# Nanobody substitutions against SkfE

The target is the SkfA peptide export ATP-binding protein SkfE from Kocuria.

Target sequence: MPENPTPRRATDGRDNNTATGTPLLDVNSVTCGYERAPLVEDVTFRLVRGEAIVLTGPNGAGKSTLLRTLAAQQRALSGELRLSGRPMIENSLFYRQNVSSLFDEDAFLPGLTVRQHLQLVARGHRMPEPDTAVDQALDEFGLIERAAVSPYELSSGQRRRALLATTFLRPFALLILDEPEQRLDGEMRSWLTARLVEHRESGAGILVATHDQGLADAVGTSRVALDAHGGWKLHGSSTNDPHGSA

Starting nanobody, numbered sequentially along its chain: QVQLQESGGGLVQTGGSLRLSCKASGRTDRLRVMAWSRQAPGKQREFVASIWILIDYTYYSGSVKGRFTVSRDNAKETVYLQMNDLKPEDSAVYYCAARRRLPIGDRLERYEYWGRGTQVTVSS

Predicted starting complex, target first:
């Protein structure tokens, strides 16, 4: 019987996301910003499954612009992005199946309740038991009693929890999060931190900008630090740094 | 498939200290929260303290905050309750509990696994 030499399938004895040699996110010489005002220049790093990179830097250094660029939601001025070895193309099926992101916008489908919004997301991702998954997400994010109202009837904190529920409900390999802890109280920030650690330990890759030091320390395996002049530096996280840096 | 074994209970005078231990065995890899509860004679079981295993986040009931400390070892299979400045009203059977999910809140009915309990008696 003939061997099937090419294309190589993930199921030929190597079918997990931890396959050697292919990073989950490969960032090569990416410059982000605006046409005549680059913000962060020549960014190069790799993120493998099970790693979490915390993006740090002063306000205005370009953290959100860089995250949107790395999520392929804003065009890079130059450079190349690859998702599991493929070009990172936001409207592709591969991207949709593998990338979940949260940015500053309260993006809810118009005319839907919180439950209906989550149901549409679960069904759009073809989850096997979508109503069960939605009920579990509503419970985990403390939204059961508000599930039948419009997101616009929620407090800002409740809306933030609904966006997080949307982000975590669906399957993904890569999470890209811009200050996901905003508008959350301390217990919910601790819950979010624990959830992110759980996903990282299950093999997800995480790219997160945060001002919450507890989240950064618990979740991050390495850091990308932006300066105010377009530069950047990669170094190990405090939890995995053998030199004990602060 | 998880078994919880408490130890360290006993008799102590008011103002004294005790340290309770809870050893988890079996399929512990999916546990996310371990907690302590207690039940005094004629009263309902009440929450005492919890620890979220992945990040060591701790939470205490108001009646014990500042006097009790929950912690765990590096193997994540044993949880401790250090009880200081004990009062007669702390007398109860103390139960270890565990669950596999991180819900918001400290609802005892959400705990899936329970130990048999260990008696703590604080004398005047």
């Amino acid at each position: 019987m003939p061997e099937n030499p090419t294309p190589r399938r993930a199921t030929d004895g190597r079918d997990n996301n931890t396959a050697t040699g292919t990073p989950l996110l490969d960032v090569n010489s990416v410059t982000c910003g605006y046409e005549r005002a680059p913000l962060v220049e020549d960014v190069t790093f790799r993120l493998v499954r099970g790693e979490a990179i915390v993006l740090t830097g002063p306000n205005g250094a370009g953290k959100s612009t860089l995250l949107r660029t790395l999520a392929a939601q804003q065009r890079a001025l130059s450079g190349e992005l690859r998702l599991s070895g493929r070009p990172m193309i936001e409207n592709s099926l591969f991207y949709r199946q593998n990338v979940s992101s949260l940015f500053d916008e309260d993006a809810f489908l118009p005319g839907l309740t919180v439950r209906q919004h989550l149901q549409l997301v679960a069904r759009g991702h073809r989850m096997p038991e979508p109503d069960t998954a939605v009920d579990q997400a509503l419970d985990e994010f403390g939204l059961i009693e508000r599930a039948a109202v419009s997101p616009y009837e929620l407090s800002s904190g409740q809306r933030r929890r609904a966006l997080l529920a949307t982000t975590f409900l669906r399957p993904f390999a890569l999470l890209i999060l811009d200050e996901p802890e905003q508008r959350l109280d301390g217990e919910m920030r601790s819950w979010l931190t624990a959830r992110l650690v759980e996903h990282r330990e299950s093999g997800a890759g995480i790219l997160v900008a945060t001002h919450d030091q507890g989240l950064a320390d618990a979740v991050g395996t390495s850091r990308v630090a932006l300066d105010a002049h377009g530069g950047w530096k990669l170094h190990g996280s405090s939890t995995n740094d053998p030199h004990g840096s602060a | 498939q998880v078994q919880l074994q408490e130890s360290g209970g006993g008799l102590v005078q008011t103002g004294g200290s005790l340290r309770l231990s809870c050893k988890a065995s079996g399929r512990t890899d999916r546990l996310r929260v371990m907690a302590w509860s207690r039940q005094a004679p004629g009263k309902q079981r009440e929450f005492v303290a919890s620890i979220w295993i992945l990040i060591d986040y701790t939470y205490y009931s108001g009646s014990v905050k500042g006097r009790f400390t929950v912690s765990r070892d590096n193997a994540k299979e044993t949880v401790y309750l250090q009880m200081n400045d004990l009062k007669p009203e702390d007398s109860a059977v103390y139960y270890c509990a565990a669950r596999r999910r991180l819900p918001i809140g400290d609802r005892l009915e959400r705990y899936e696994y329970w130990g048999r309990g260990t008696q703590v008696t604080v004398s005047s």

All structures and binding effects here are computed estimates, untested by experiment.

## Trial 1: Phe104 and Ala106

Suppose the binder's CDR3 had phenylalanine in place of Ile104 and alanine in place of Asp106. Would predicted binding be poorer?

Yes, poorer. Neither design settles into a reliable position on the target, so contacts cannot explain the difference. The starting design remains the parent, the best so far.

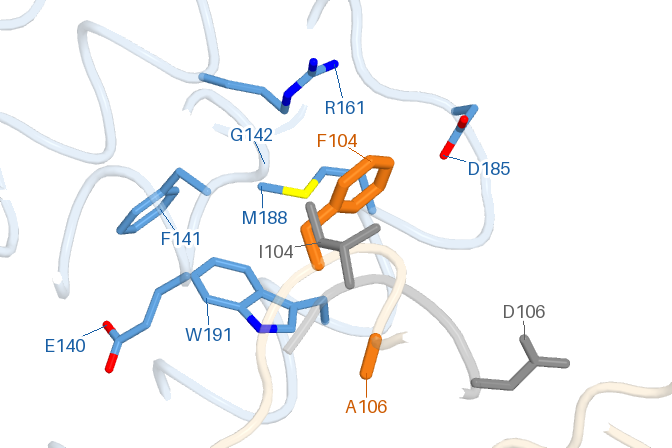
Binder Phe104 and Ala106 are shown with target Glu140, Phe141 and Trp191, with old side chains gray, new ones orange and target residues blue. Throughout, dashed lines are the polar contacts of just the one model drawn; the text goes by what most predictions agree on, which may be fewer bonds.

## Trial 2: Ile103 and Phe104

Is the binder predicted to bind better with isoleucine in place of Pro103 and phenylalanine in place of Ile104?

Yes, far better, and a credible complex appears. In CDR3, Ile103 rests against target Glu140. Phe104 makes a backbone-to-backbone hydrogen bond with that glutamate and nestles among target Phe141, Arg161, Glu187, Met188 and Trp191, a partly hydrophobic site suited to a ring. Phe104 also features in trial 1, so replacing the rigid proline may be what lets the loop fit. This design becomes the parent.

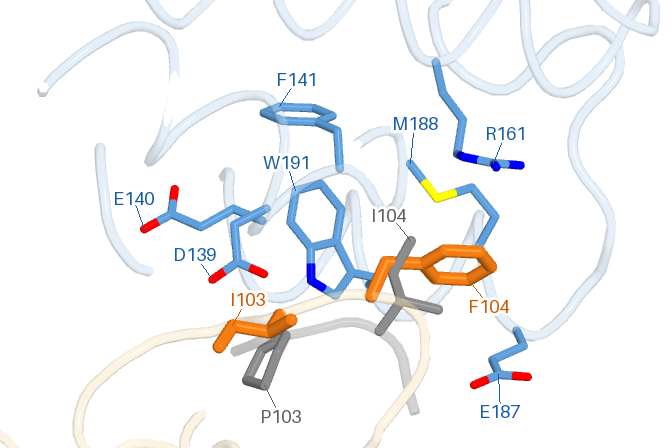
Binder Ile103 and Phe104 are shown with target Glu140, Phe141, Met188 and Trp191.

## Trial 3: Phe55 and Lys59

Is the binder a worse predicted binder than the parent with phenylalanine in place of Ile55 and lysine in place of Tyr59?

Yes, much worse. In CDR2, Phe55 keeps the isoleucine's contacts with target Ser190, Thr193 and Ala194 and adds Ala218. Lys59 forms a salt bridge with target Glu187, where the tyrosine has no persistent partner. These gains do not explain the decline, and neither substitution can be singled out. Both are dropped.

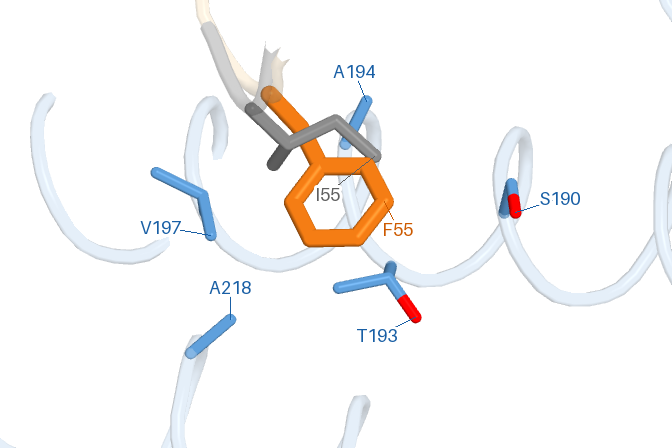
Binder Phe55 is shown with target Ser190, Thr193, Ala194 and Ala218.

## Trial 4: Leu55 and Phe103

Do leucine in place of Ile55 and phenylalanine in place of Ile103 leave predicted affinity intact?

No, it drops sharply. Leu55 trades target Ser190 for Val197, and binder Trp52 also leaves Ser190, gaining Ala194. Phe103 touches target Asp139 as well as Glu140. The branching of isoleucine may fit the target helix better, or a ring may sit poorly beside two acids. The parent stays.

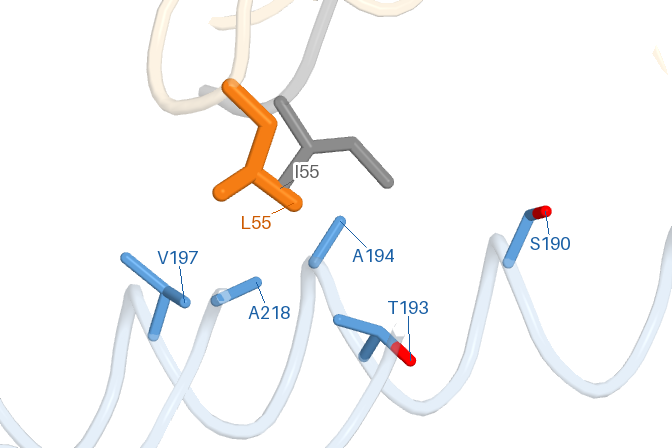
Binder Leu55 is shown with target Thr193, Ala194 and Val197.

## Trial 5: Ala101 and Asn102

Suppose CDR3 had alanine in place of Arg101 and asparagine in place of Leu102. Would modeled binding be poorer?

Yes, far poorer, with no dependable pose. In the parent, Arg101 forms salt bridges with target Asp139 and Glu140. Leu102 lies against target Ala194, Arg195 and Glu198 and has a backbone-mediated hydrogen bond with Trp191. Losing the charge, the hydrophobic side chain or both could be responsible. Neither substitution is kept.

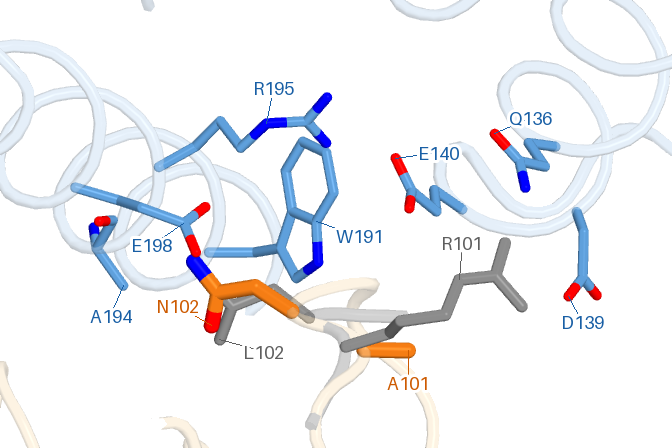
Binder Ala101 and Asn102, overlaid on the parent's pose, are shown with target Asp139, Glu140, Ala194 and Arg195.

## Trial 6: Lys57

Is the binder expected to bind better with lysine in place of Tyr57?

No, about the same. The CDR2 tyrosine leans on target Ser190, which lysine only grazes, while binder Tyr59 gains a hydrogen bond to that serine. Binder Phe104 loses target Glu187 and Trp191 but gains Gly142. The ring at position 57 seems dispensable, though the parent is unchanged.

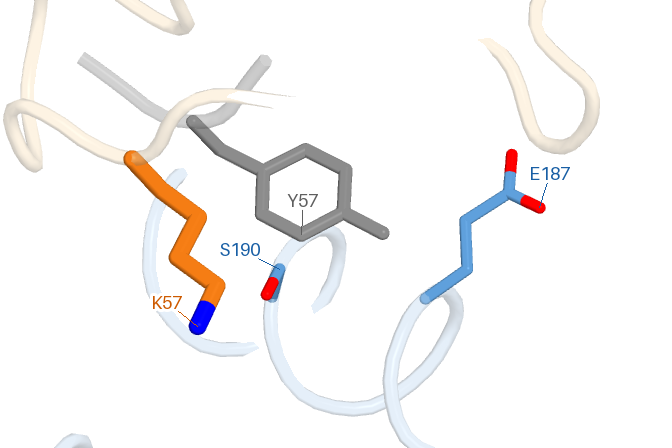
Binder Lys57 is shown with target Glu187 and Ser190.

## Trial 7: Tyr102 and His110

Is predicted binding worse than the parent's with tyrosine in place of Leu102 and histidine in place of Arg110?

Yes, much worse. In CDR3, Tyr102 retains the hydrogen bond with target Trp191 and presses against that residue, but loses Glu198. His110, shorter than arginine and mostly uncharged, only brushes target Asp139, where Arg110 makes a salt bridge. That loss is a plausible cause, although the bulkier tyrosine may contribute. Both are discarded.

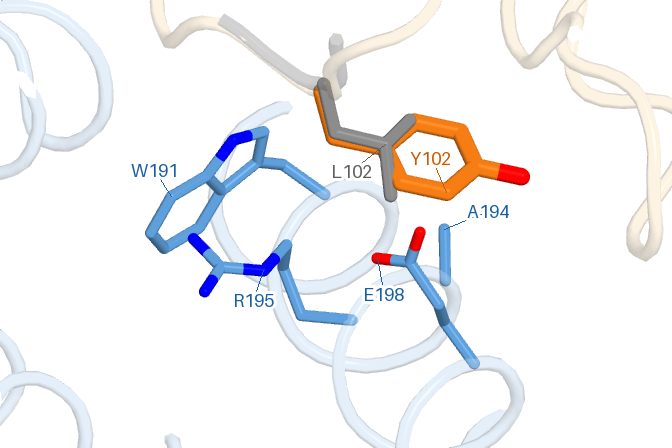
Binder Tyr102 is shown with target Trp191, Ala194, Arg195 and Glu198.

## Trial 8: Tyr52 and Ala106

Do tyrosine in place of Trp52 and alanine in place of Asp106 leave computed affinity intact?

No, it actually increases. In CDR2, Tyr52 meets target Ser190 and Trp191 just as tryptophan does, and CDR3 position 106 has no lasting contact either way, so the contacts leave the gain unexplained. A smaller ring may fit better, or removing a negative charge may help near an acidic surface, although Ala106 is also part of the poorer design in trial 1. Both substitutions enter the parent.

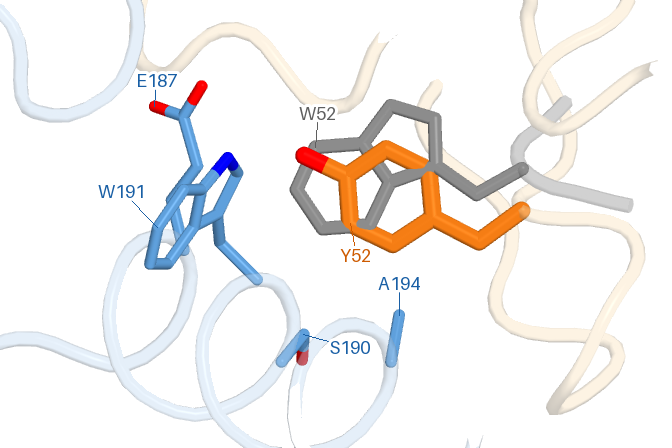
Binder Tyr52 is shown with target Glu187, Ser190 and Trp191.

## Trial 9: Ser57

Suppose serine were present in place of Tyr57. Would this be a poorer binder in the model?

No, a better one. A hydrogen bond to target Ser190 replaces the ring's packing. Binder Tyr52 gains a hydrogen bond to target Glu187, and binder Tyr59 reaches target Gly186, although binder Leu102 and Phe104 shed some contacts. A small hydroxyl side chain may let CDR2 settle closer in a way that long lysine does not. Ser57 is carried forward.

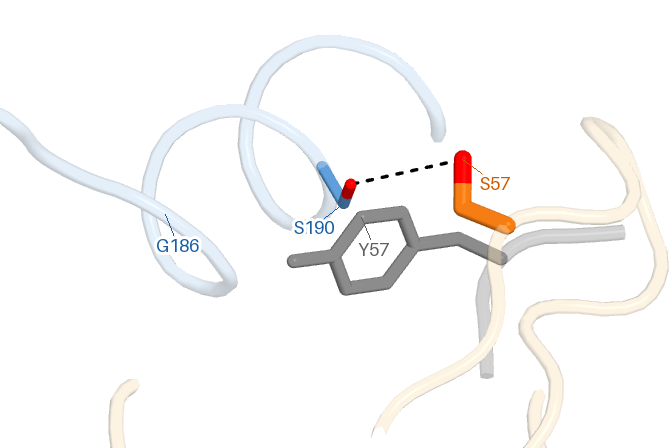
Binder Ser57 is shown with target Gly186 and Ser190.

## Trial 10: Asp50 and Tyr55

Is the binder predicted to bind better with aspartate in place of Ser50 and tyrosine in place of Ile55?

No, worse. In CDR2, Ser50 skims target Glu187, whereas Asp50 has no stable contact and may be repelled by it. Tyr55 keeps most of the isoleucine's partners but loses target Val197. Binder Tyr52 also loses its hydrogen bond to Glu187. Every replacement of Ile55 has accompanied a decline, though always with a second substitution. The parent stands.

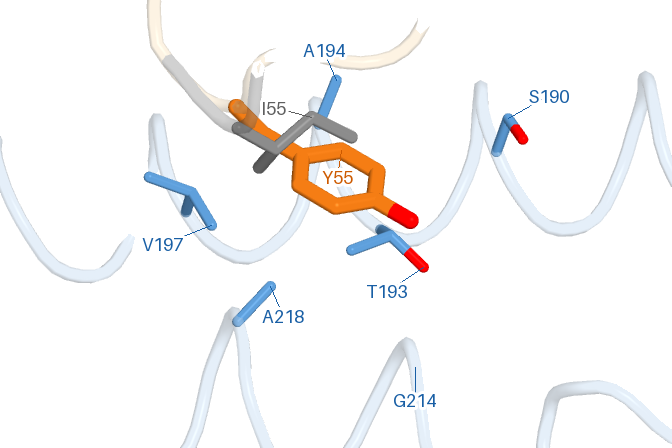
Binder Tyr55 is shown with target Thr193, Ala194, Val197 and Ala218.

## Trial 11: Ile104

Is the binder expected to be worse than the parent with isoleucine in place of Phe104?

No, it is about the same. Isoleucine preserves the backbone hydrogen bond with target Glu140 and the contacts with Phe141, Arg161, Met188 and Trp191, giving up only Gly142. The site appears to accept a sizable hydrophobic group, aromatic or not, which points to Ile103 behind the gain in trial 2. The parent keeps Phe104.

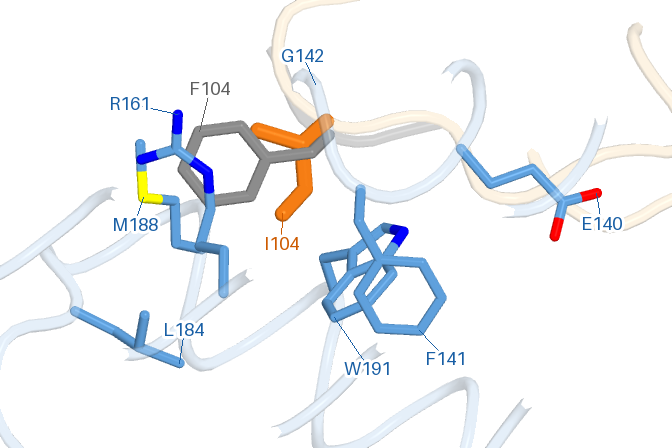
Binder Ile104 is shown with target Phe141, Arg161, Met188 and Trp191.

## Trial 12: Val54 and Ser104

Do valine in place of Leu54 and serine in place of Phe104 leave predicted affinity intact?

No, it falls steeply, and the binder's placement becomes uncertain. In the parent's CDR2, Leu54 touches target Val197 and Glu198, which shorter valine may struggle to reach. Small, polar serine probably cannot fill the space beside target Phe141, Met188 and Trp191. Their shares of the loss are unknown, and neither is retained.

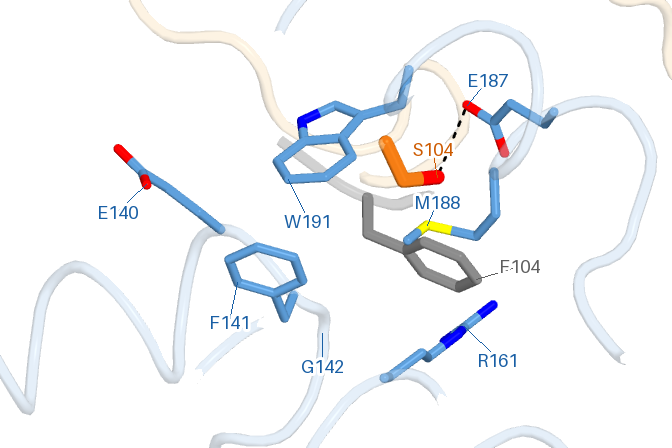
Binder Ser104 is shown with target Phe141, Met188 and Trp191.

## Trial 13: Pro103 and Ile104

Suppose proline stood in place of Ile103 and isoleucine in place of Phe104. Would predicted binding be poorer?

Yes, far poorer. Ile104 alone is tolerated in trial 11, which implicates proline. Pro103 sits against target Asp139 and Glu140, which Ile103 only grazes in this parent. However, binder Arg101 loses its salt bridge to target Asp139, binder Tyr52 loses target Glu187, and position 104 loses target Gly142 and Arg161. Proline's constrained backbone may displace its neighbors. The parent is retained.

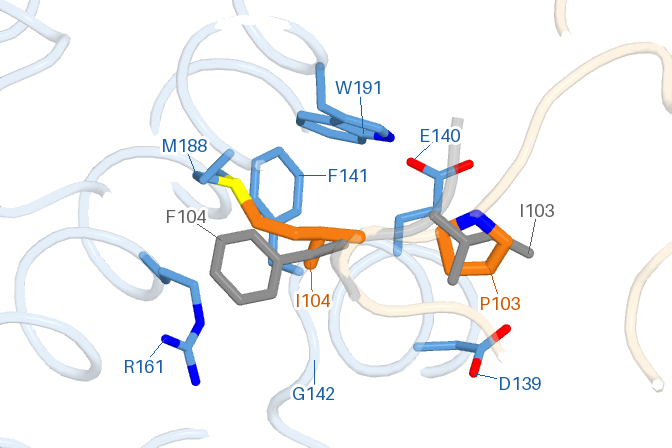
Binder Pro103 and Ile104 are shown with target Asp139, Glu140, Phe141 and Trp191.

## Trial 14: Gly104

Is modeled binding better with glycine in place of Phe104?

No, far worse, and no convincing complex forms. Glycine could still make the backbone hydrogen bond with target Glu140, but it offers no side chain to Phe141, Met188 and Trp191, and it may loosen the loop. Together with the results for isoleucine and serine, this suggests that hydrophobic bulk anchors CDR3. Phe104 stays.

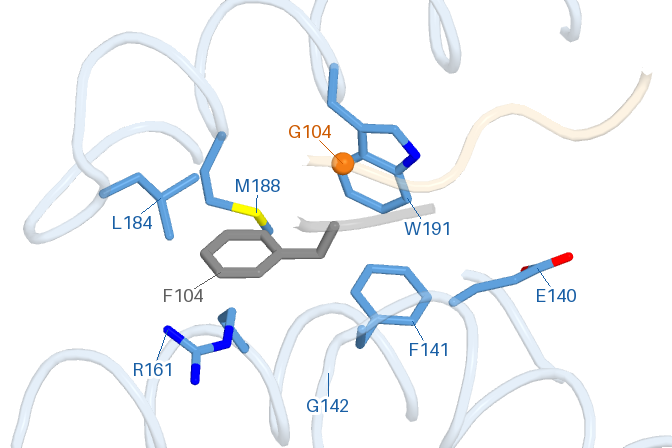
Binder Gly104 is shown with target Glu140, Phe141, Met188 and Trp191.

## The final design and what SkfE wants

The best design comes from trial 9. It carries the substitutions Tyr52, Ser57, Ile103, Phe104 and Ala106, has a confidently modeled interface and is predicted to bind far better than the start.

Final sequence: QVQLQESGGGLVQTGGSLRLSCKASGRTDRLRVMAWSRQAPGKQREFVASIYILIDSTYYSGSVKGRFTVSRDNAKETVYLQMNDLKPEDSAVYYCAARRRLIFGARLERYEYWGRGTQVTVSS

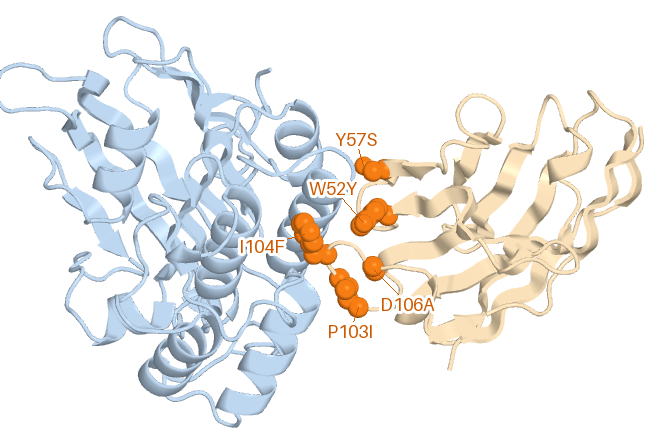
The final complex is shown with the target pale blue, the binder pale orange and side chains differing from the start as orange spheres.

In CDR3, the predictions favor phenylalanine or isoleucine at binder position 104, set against target Phe141, Met188 and Trp191, and isoleucine over proline at 103. They also favor keeping Leu102 beside target Ala194 and Arg195. Binder arginines complement the target's acids: Arg101 pairs with Asp139 and Glu140, Arg110 with Asp139, and CDR1 Arg32 with Glu198.

In CDR2, the favored design lays aliphatic Leu54 and Ile55 along the target helix around Ala194 and Val197. The hydroxyl-bearing binder residues Tyr52, Ser57 and Tyr59 supply hydrogen bonds to target Glu187, Ser190 and the Gly186 backbone.

The clearest things to avoid are glycine at binder position 104 and proline at 103. With evidence only from paired substitutions, the predictions also disfavor serine at 104, aspartate at 50, and replacing Ile55, Leu102, Arg101 or Arg110.